# Antibody mutations at the interface with UPF0235 protein A3840_02065

The target is UPF0235 protein A3840_02065 from Alphaproteobacteria: MQASGLILHVRVTPNAGRDAIMGVESRDDGTSVLRVRVAAVPDKGKANAALMALLARALDVPKSSLSLVSGETGRIKALAVKGDADLLAARARALA

The starting Fv, numbered sequentially along each chain: VH: QVQLQESGPGLVEPSGTLSLTCAVSGGSFSHLDYWTWVRQTPGTGLEWIGEIDYKGNTNYNPSLKSRVTISVDKSKNQFSLKLSSVIAADTAAYYCARIGLIRFGADYWGQGTLVTVSS VL: DIQMTQSPSSLSASVGDRVSITCRASQNIGDDLNWYQQKPGKAPKLLINAATTRQSGVPSRVSGSGSGTDFTLTISSLQSEDFATYYCQQNGRNSITFGQGTKVEIK

The two are predicted to dock like this:
């Protein structure tokens, strides 16, 4: 039985003027990535914390529902979001 | 939907304080948004004044920063602008606006209110 | 502080014409550029965000292009409702700045 939830792929720009979700970009391999800006400095711990706080706000879920799956040091990250998959998918589509 | 409405005195004396309030209606005062003031004159065009988020964090235009205070009153679903030590050049149409966290741009605007600095 | 320079300041064109408005940023802002339309007596209306993304309800004849420092708003076949002033706006740094505007007059 698979865990209920959603995996989000994001491209993070740190040290922005403000936190923002900029929409979805298509990658060369046909996958999609959500473009996200965070005001936090590029220190990987601070930027990752700001990213998770931002996405929790945008998806209306507890921050504890998010965990970093891959890309801890990179700008392209994968995050797991625990919860009702159908609800989370609808909320994620609204971010595009 | 969300509607924004500016209010405040339309005439302010030189060296006084311009004080405006923006009432937010048609929805909740959202944690997802930046609440923004912009002004416009025929000579200078559109000028961003500053913004405040739901938690009270502000970001101001550096050219105005020493004279600007933006605040939020969550209980009244309002945010406000104070601009101190006004001069004739501060005469403008003042708009409040929402910049969304998502689709980052000013997608809702008030109707604007003219404020004249004159004795 | 980032300066935004629009060109031209005004233009006249006929219905059906292709028109282009340019916006130059004094520093690289990536794609952090919005376009607004403003008609007399009205608040600005957001048309394009992130240099190229049309807002809901914006007709396909209106498009944005560019990145870095040079950006273009194009109206491929001008209609009577496109008479307005257009502003670019950067949001890639700590502050927000607007271009000085381009007035599009329908001849």
């Amino acid at each position: 039985m698979q865990a209920s939830g959603l995996i989000l792929h994001v491209r993070v720009t740190p040290n922005a003027g403000r936190d923002a979700i900029m929409g979805v970009e298509s990658r060369d391999d046909g996958t999609s990535v959500l473009r996200v800006r965070v005001a936090a400095v590029p220190d990987k711990g601070k930027a990752n914390a700001a990213l998770m706080a931002l996405l929790a706000r945008a998806l209306d879920v507890p921050k504890s529902s998010l965990s970093l799956v891959s890309g801890e040091t990179g700008r392209i990250k994968a995050l797991a979001v625990k919860g009702d998959a159908d609800l989370l998918a609808a909320r994620a589509r609204a971010l595009a | 939907q969300v509607q924004l409405q500016e209010s405040g005195p339309g005439l302010v004396e030189p060296s006084g304080t311009l004080s405006l309030t923006c009432a937010v209606s048609g929805g909740s005062f959202s944690h997802l948004d930046y609440w923004t003031w912009v002004r416009q004159t025929p000579g200078t065009g559109l000028e961003w004044i500053g913004e405040i988020d739901y938690k009270g964090n502000t970001n101001y235009n550096p050219s105005l920063k020493s004279r600007v205070t933006i605040s939020v009153d969550k209980s009244k679903n309002q945010f406000s602008l104070k601009l101190s030590s006004v001069i004739a050049a501060d005469t403008a149409a003042y708009y409040c606006a929402r910049i969304g966290l998502i689709r980052f741009g000013a997608d809702y605007w008030g109707q604007g209110t003219l404020v004249t600095v004159s004795s | 502080d980032i300066q935004m320079t629009q060109s031209p300041s005004s233009l006249s064109a006929s219905v059906g014409d292709r028109v282009s408005i340019t916006c130059r940023a004094s520093q690289n802002i990536g794609d952090d550029l919005n376009w607004y339309q403003q008609k007399p007596g009205k608040a600005p209306k957001l048309l394009i965000n992130a240099a190229t993304t049309r807002q809901s309800g914006v007709p396909s004849r209106v498009s944005g292009s560019g990145s870095g420092t040079d950006f273009t708003l194009t109206i491929s076949s001008l209609q009577s409702e496109d008479f307005a002033t257009y502003y670019c706006q950067q949001n890639g740094r700590n502050s927000i700045t607007f271009g000085q505007g381009t007035k599009v007059e329908i001849k």

All structures and binding effects here come from computational prediction, and none is measured.

## The heavy chain around target Arg18

The first mutant is heavy-chain Tyr34→Glu. The tyrosine lies against target Arg18 and hydrogen-bonds to the backbone of target Asp19. The mutation is predicted to be deleterious. No reliable binding mode emerges, perhaps because glutamate gives up the ring and brings negative charge near Asp19.

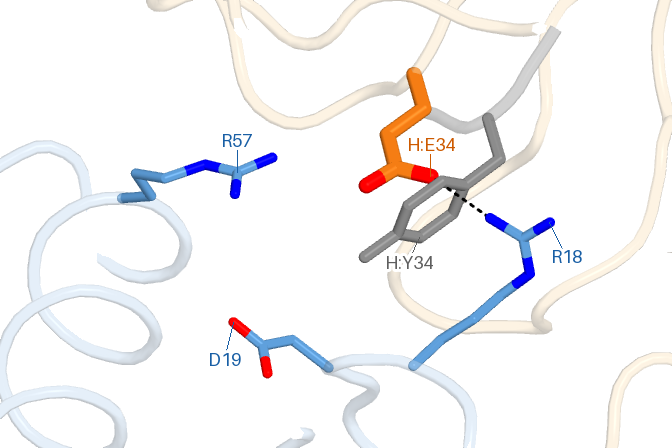
Heavy-chain Tyr34→Glu beside target Arg18, Asp19 and Arg57, with the old side chain gray, the new one orange and target residues blue. These views use one predicted model apiece and draw its polar contacts as dashes; a bond that most other predictions lack is treated as absent in the text.

Heavy-chain Glu51→Gly removes a CDR-H2 side chain that packs and forms a salt bridge with target Arg18. The predicted effect is deleterious. The complex cannot be modelled with confidence, suggesting that this charge pair helps anchor it.

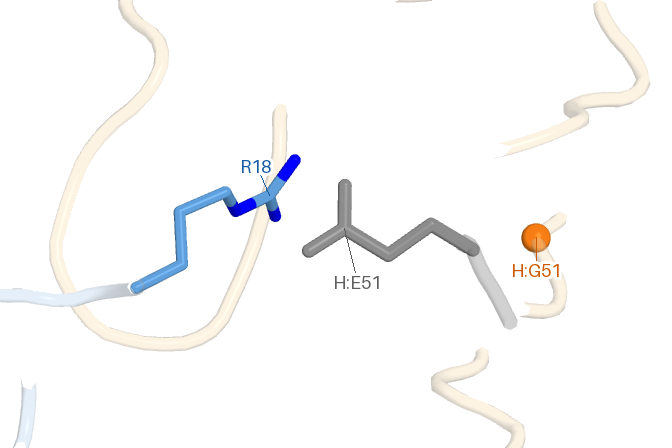
Heavy-chain Glu51→Gly with target Arg18.

Heavy-chain Tyr34→Gln/light-chain Asp32→Glu changes the same tyrosine and an aspartate paired with target Arg37. Together they are predicted to be neutral, so the starting design remains the reference. Gln34 only grazes Arg18, Glu32 turns to target Ala16 and Gly17, and light-chain Asp31 takes over the Arg37 salt bridge. Gains and losses may cancel.

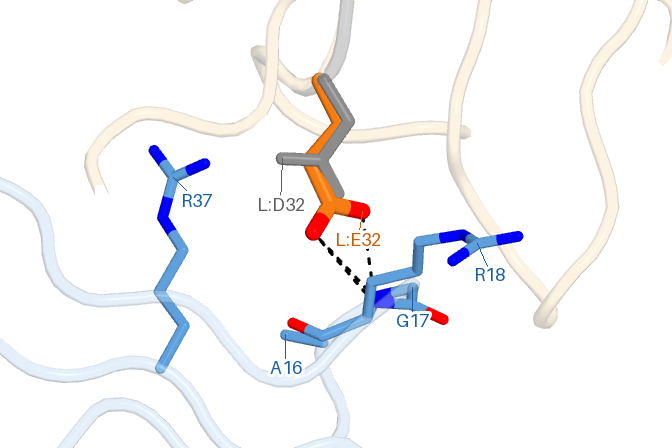
Light-chain Asp32→Glu near target Ala16, Gly17, Arg18 and Arg37, with the old binder overlaid on the new pose.

## CDR-H3 and its neighbouring loops

In heavy-chain Ile102→Leu/light-chain Asn91→Asp, the isoleucine contacts target Ile21 and Leu95, while the asparagine's backbone hydrogen-bonds to target Arg37. This pair is predicted to be deleterious. Its placement on the target is uncertain, and either altered branching or the added charge could be responsible.

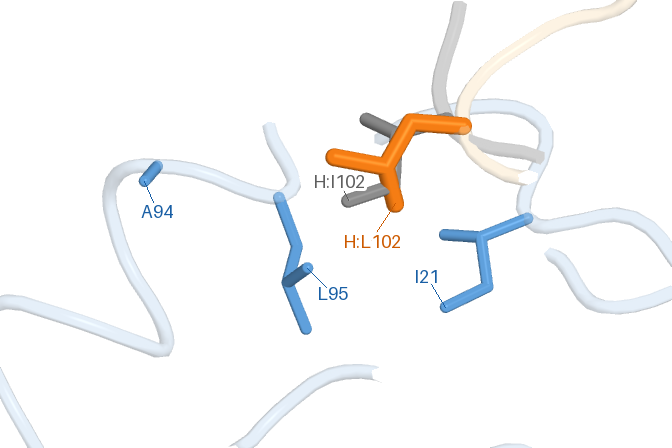
Heavy-chain Ile102→Leu with target Ile21, Ala94 and Leu95.

Heavy-chain Glu51→Asp shortens the acid paired with target Arg18. It is predicted to be strongly beneficial, and the mutant becomes the reference. The salt bridge survives, heavy-chain Asn59 now packs against Arg18, and heavy-chain Ile102 and Arg103 reach target Ala58 and Ala96, respectively. The shorter acid probably lets the surrounding loops seat better.

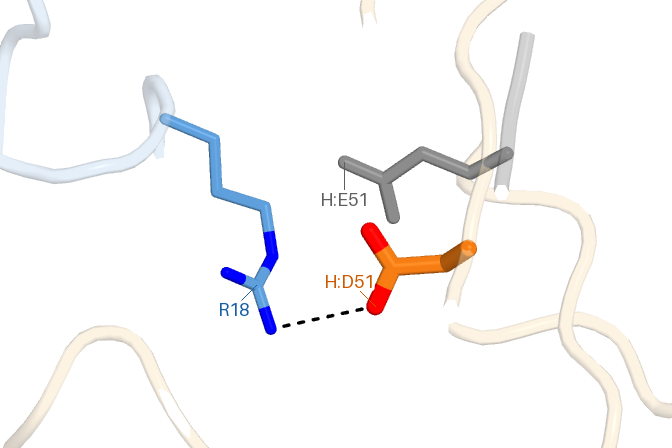
Heavy-chain Glu51→Asp with target Arg18.

Heavy-chain Gly100→Pro alters a CDR-H3 residue with no lasting target contact. The prediction is neutral, and the mutation is not kept. Proline makes no steady contact either, and the loop apparently tolerates its rigidity.

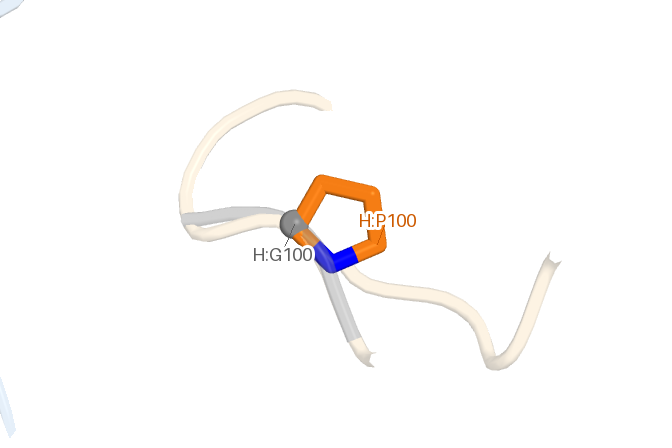
Heavy-chain Gly100→Pro, with no target residue near enough to show.

Next comes heavy-chain Phe104→Val/light-chain Asn91→Asp. The phenylalanine covers target Arg18, Ala20 and Met22, and the asparagine now also rests against Met22. A strongly deleterious effect is predicted. Val104 only brushes the target, while Asp91 bonds to target Arg37 through its backbone. Lost aromatic packing is a plausible cause, though Asn91→Asp has now appeared in two deleterious pairs.

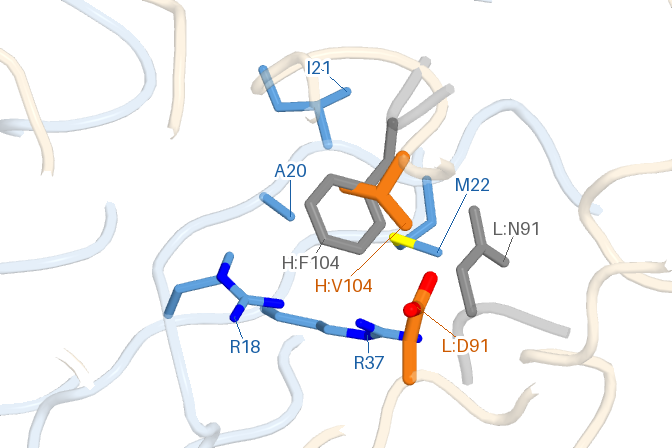
Heavy-chain Phe104→Val and light-chain Asn91→Asp with target Arg18, Ala20, Ile21, Met22 and Arg37.

Heavy-chain Arg103→Ile/Phe104→Tyr changes that phenylalanine and its neighbour, which pairs backbone to backbone with target Ile21, hydrogen-bonds to the Ala94 backbone and touches Ala96. The combination is predicted to be strongly deleterious. No dependable pose is found. Isoleucine cannot replace arginine's side-chain hydrogen bonding, and tyrosine's hydroxyl may fit poorly, but their effects cannot be separated.

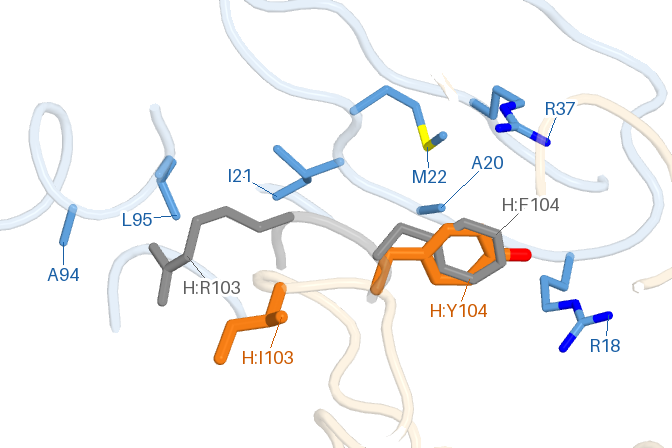
Heavy-chain Arg103→Ile/Phe104→Tyr with target Arg18, Ala20, Ile21, Met22, Arg37, Ala94 and Leu95.

## Contacts along target residues 17 to 21

Heavy-chain Tyr34→Trp/Leu101→Met replaces the tyrosine at target Arg18 and Asp19, plus a leucine that contacts target Asp19, Ala20, Ile21 and Leu54. The mutant is predicted to be deleterious. Trp34 still meets Arg18 but loses the Asp19 hydrogen bond. Met101 keeps the leucine's backbone bond to Ile21 but packs only against Leu54. Either loss could matter.

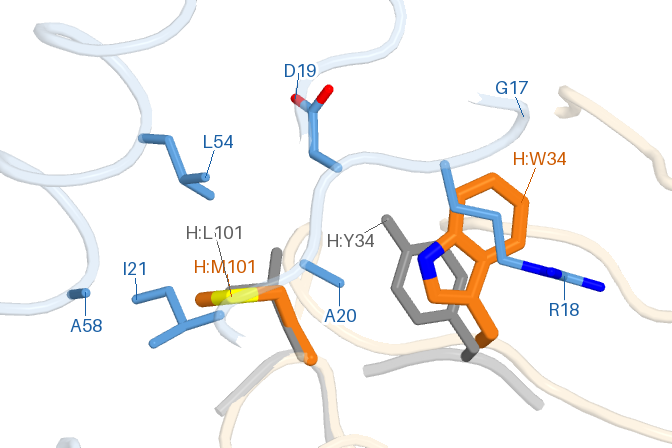
Heavy-chain Tyr34→Trp/Leu101→Met with target Gly17 to Ile21, Leu54 and Ala58.

Heavy-chain Asp51→Leu puts a similarly sized hydrocarbon in place of target Arg18's salt-bridge partner. The prediction is strongly deleterious. As with glycine, the pose becomes unreliable, which suggests that the position needs negative charge.

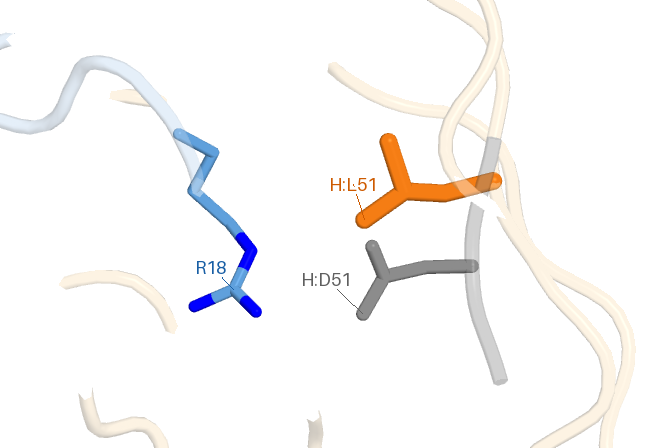
Heavy-chain Asp51→Leu with target Arg18.

Heavy-chain Tyr34→Phe/light-chain Gly92→Thr removes the tyrosine's hydroxyl near target Asp19 and changes a glycine whose backbone bonds to target Arg37. These mutations are predicted to be deleterious together. Phe34 retains the Arg18 packing without the Asp19 bond, and the Thr92 backbone bonds to target Gly17 instead. The hydroxyl may help, although the neutral Gln34 mutant also lacked that bond.

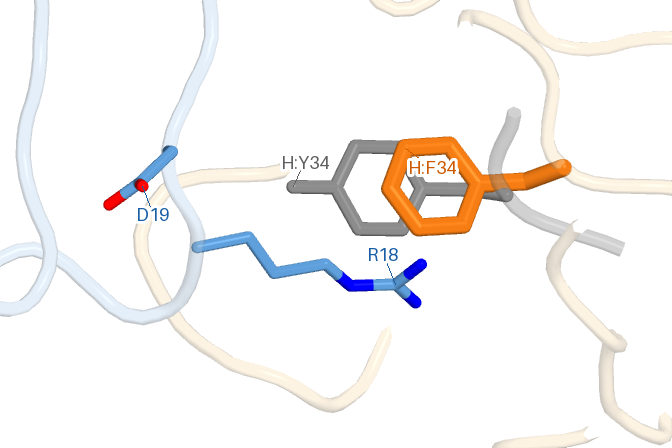
Heavy-chain Tyr34→Phe with target Arg18 and Asp19.

Heavy-chain Leu101→Thr/light-chain Asp32→Glu changes the leucine spanning target Asp19 to Ile21 and Leu54, and an aspartate that now contacts target Met22 and Arg35. The predicted result is deleterious. Glu32 forms salt bridges with both Arg35 and Arg37, but Thr101 packs only against Ala20. Lost hydrophobic contact may outweigh the extra charge pairing.

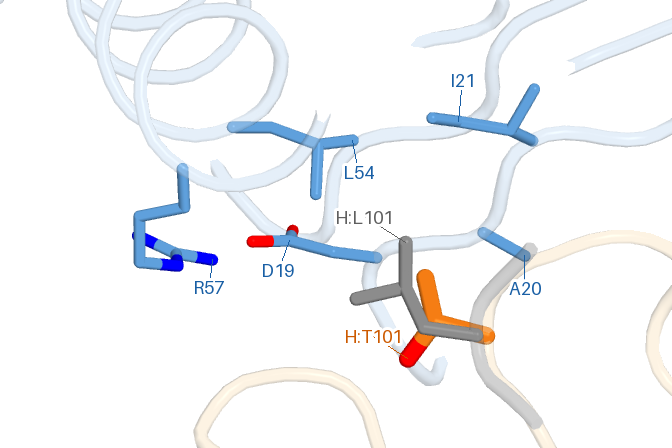
Heavy-chain Leu101→Thr with target Asp19, Ala20, Ile21, Leu54 and Arg57.

Heavy-chain Asp51→Glu/light-chain Asp32→Glu/Arg93→Lys lengthens the acids paired with target Arg18 and Arg35, and replaces an arginine that skims target Arg37. This mutant is predicted to be strongly deleterious. The antibody shifts, with Glu32 reaching target Ala16, Gly17 and Arg37, and Lys93 bonding to target Asn15. Glu51 keeps its salt bridge, but heavy-chain Tyr34 and Asn59 leave Arg18. Undoing the earlier gain at position 51 probably explains much of this.

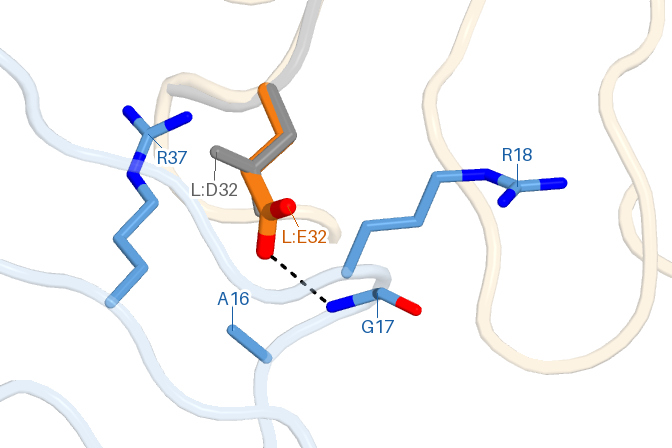
Light-chain Asp32→Glu near target Ala16, Gly17, Arg18 and Arg37, with the old binder superimposed on the new pose.

## The target helices and the CDR-L1 edge

Heavy-chain Leu101→Phe/light-chain Gly30→Arg enlarges the leucine beside target Ile21 and Leu54, and a glycine with no persistent contact. The pair is predicted to be beneficial and joins Asp51 in the reference. Phe101 keeps the Ile21 backbone bond and lies against Leu54 and Ala58 of the target helix. Arg30 forms a salt bridge with target Glu25, despite sitting against the like-charged target Arg11. The ring's fit, the salt bridge or both may contribute.

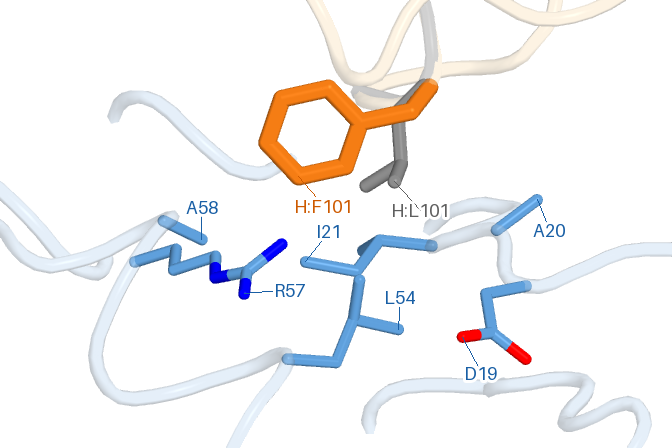
Heavy-chain Leu101→Phe with target Asp19, Ala20, Ile21, Leu54, Arg57 and Ala58.

Heavy-chain Arg103→Gly/light-chain Arg30→Ile replaces the arginine reaching target Ala94 and Ala96 and the one paired with target Glu25. The prediction is strongly deleterious. Gly103 retains only the backbone bond to target Ile21, and Ile30 packs against target Arg35. Both mutants lacking Arg103 fare badly, which points to its hold on the target's C-terminal end, though neither isolates it.

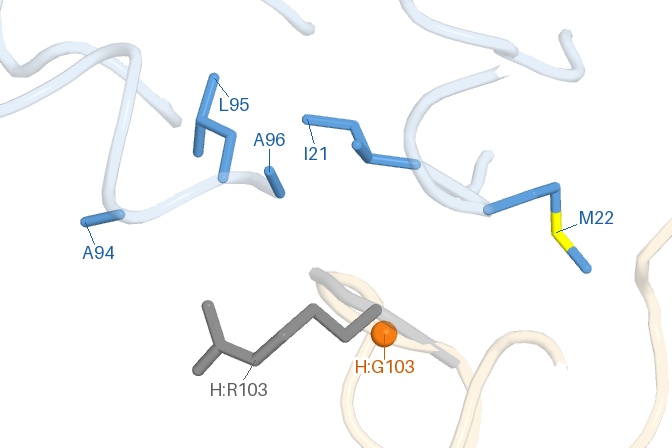
Heavy-chain Arg103→Gly with target Ile21, Met22, Ala94, Leu95 and Ala96.

In heavy-chain Leu32→Arg/light-chain Arg30→Tyr/Asp31→Lys, the leucine rests on target Arg57, the arginine contacts target Arg11 and Glu25, and the aspartate grazes target Val24, Glu25 and Arg35. The set is predicted to be beneficial, and all three enter the reference. Arg32 forms a salt bridge with target Asp19 while packing against Leu54 and Arg57. Tyr30 lies on Glu25 and Arg35, and Lys31 has no stable partner. The new charge pair and relief of repulsion near Arg11 are both plausible contributors.

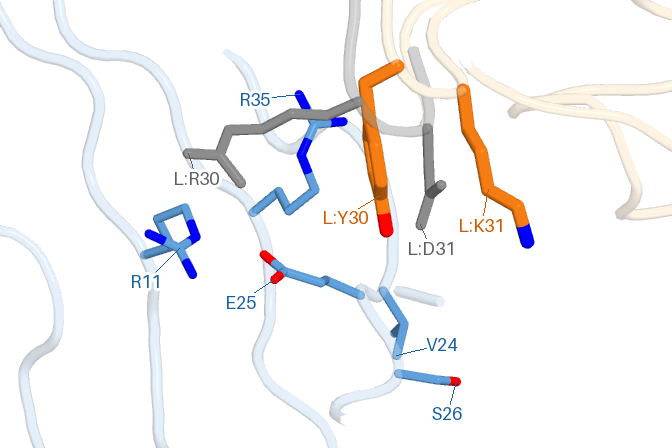
Light-chain Arg30→Tyr/Asp31→Lys with target Arg11, Val24, Glu25, Ser26 and Arg35.

Heavy-chain Ile102→Val trims a side chain that spans target Ala58 and Leu95. It is predicted to be deleterious. Valine keeps Leu95 but loses Ala58, as does neighbouring Phe101. Isoleucine's reach and shape seem to suit the space between these helices.

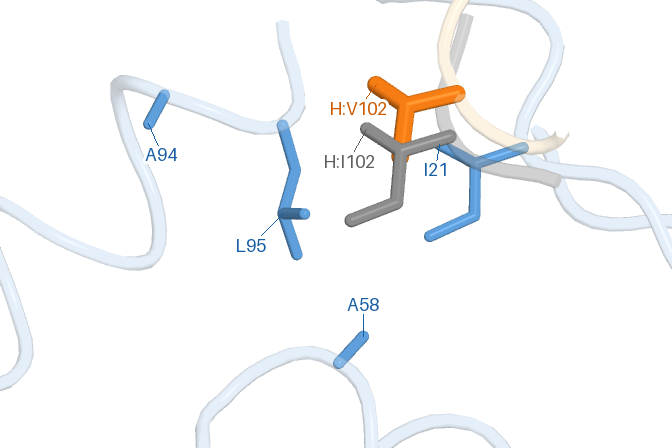
Heavy-chain Ile102→Val with target Ile21, Ala58, Ala94 and Leu95.

## What the target wants from a binder

The best design carries heavy-chain Leu32→Arg/Glu51→Asp/Leu101→Phe and light-chain Gly30→Tyr/Asp31→Lys. Its interface is modelled with confidence, and the combined mutations are predicted to be strongly beneficial relative to the start.

Its sequence: VH: QVQLQESGPGLVEPSGTLSLTCAVSGGSFSHRDYWTWVRQTPGTGLEWIGDIDYKGNTNYNPSLKSRVTISVDKSKNQFSLKLSSVIAADTAAYYCARIGFIRFGADYWGQGTLVTVSS VL: DIQMTQSPSSLSASVGDRVSITCRASQNIYKDLNWYQQKPGKAPKLLINAATTRQSGVPSRVSGSGSGTDFTLTISSLQSEDFATYYCQQNGRNSITFGQGTKVEIK

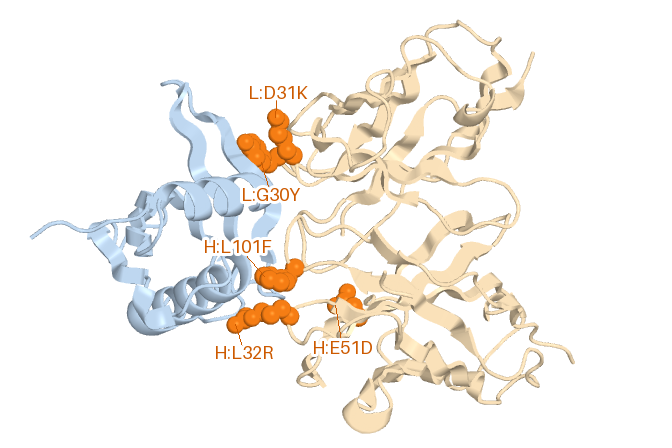
The final complex, with the target pale blue, the binder pale orange and side chains changed from the start as orange spheres.

Around target Arg18, the predictions favor a short acid at heavy-chain 51, the only gain traced to a single mutation, with heavy-chain Tyr34 and Asn59 alongside. In CDR-H3 they favor backbone pairing with target Ile21, Phe101 against the Leu54 helix, Ile102 between Ala58 and Leu95, Arg103 at the C-terminal end, and Phe104 over Arg18, Ala20 and Met22.

At the edges, the favored design places heavy-chain Arg32 by target Asp19, light-chain Tyr30 over target Glu25, and light-chain Asp32 by target Arg35 and Arg37. These choices, like those at heavy-chain 101, 103 and 104, rest on combined mutations and are less certain.

The predictions argue against removing or lengthening the acid at heavy-chain 51, placing glutamate at heavy-chain 34, or shrinking the CDR-H3 side chains that face the target.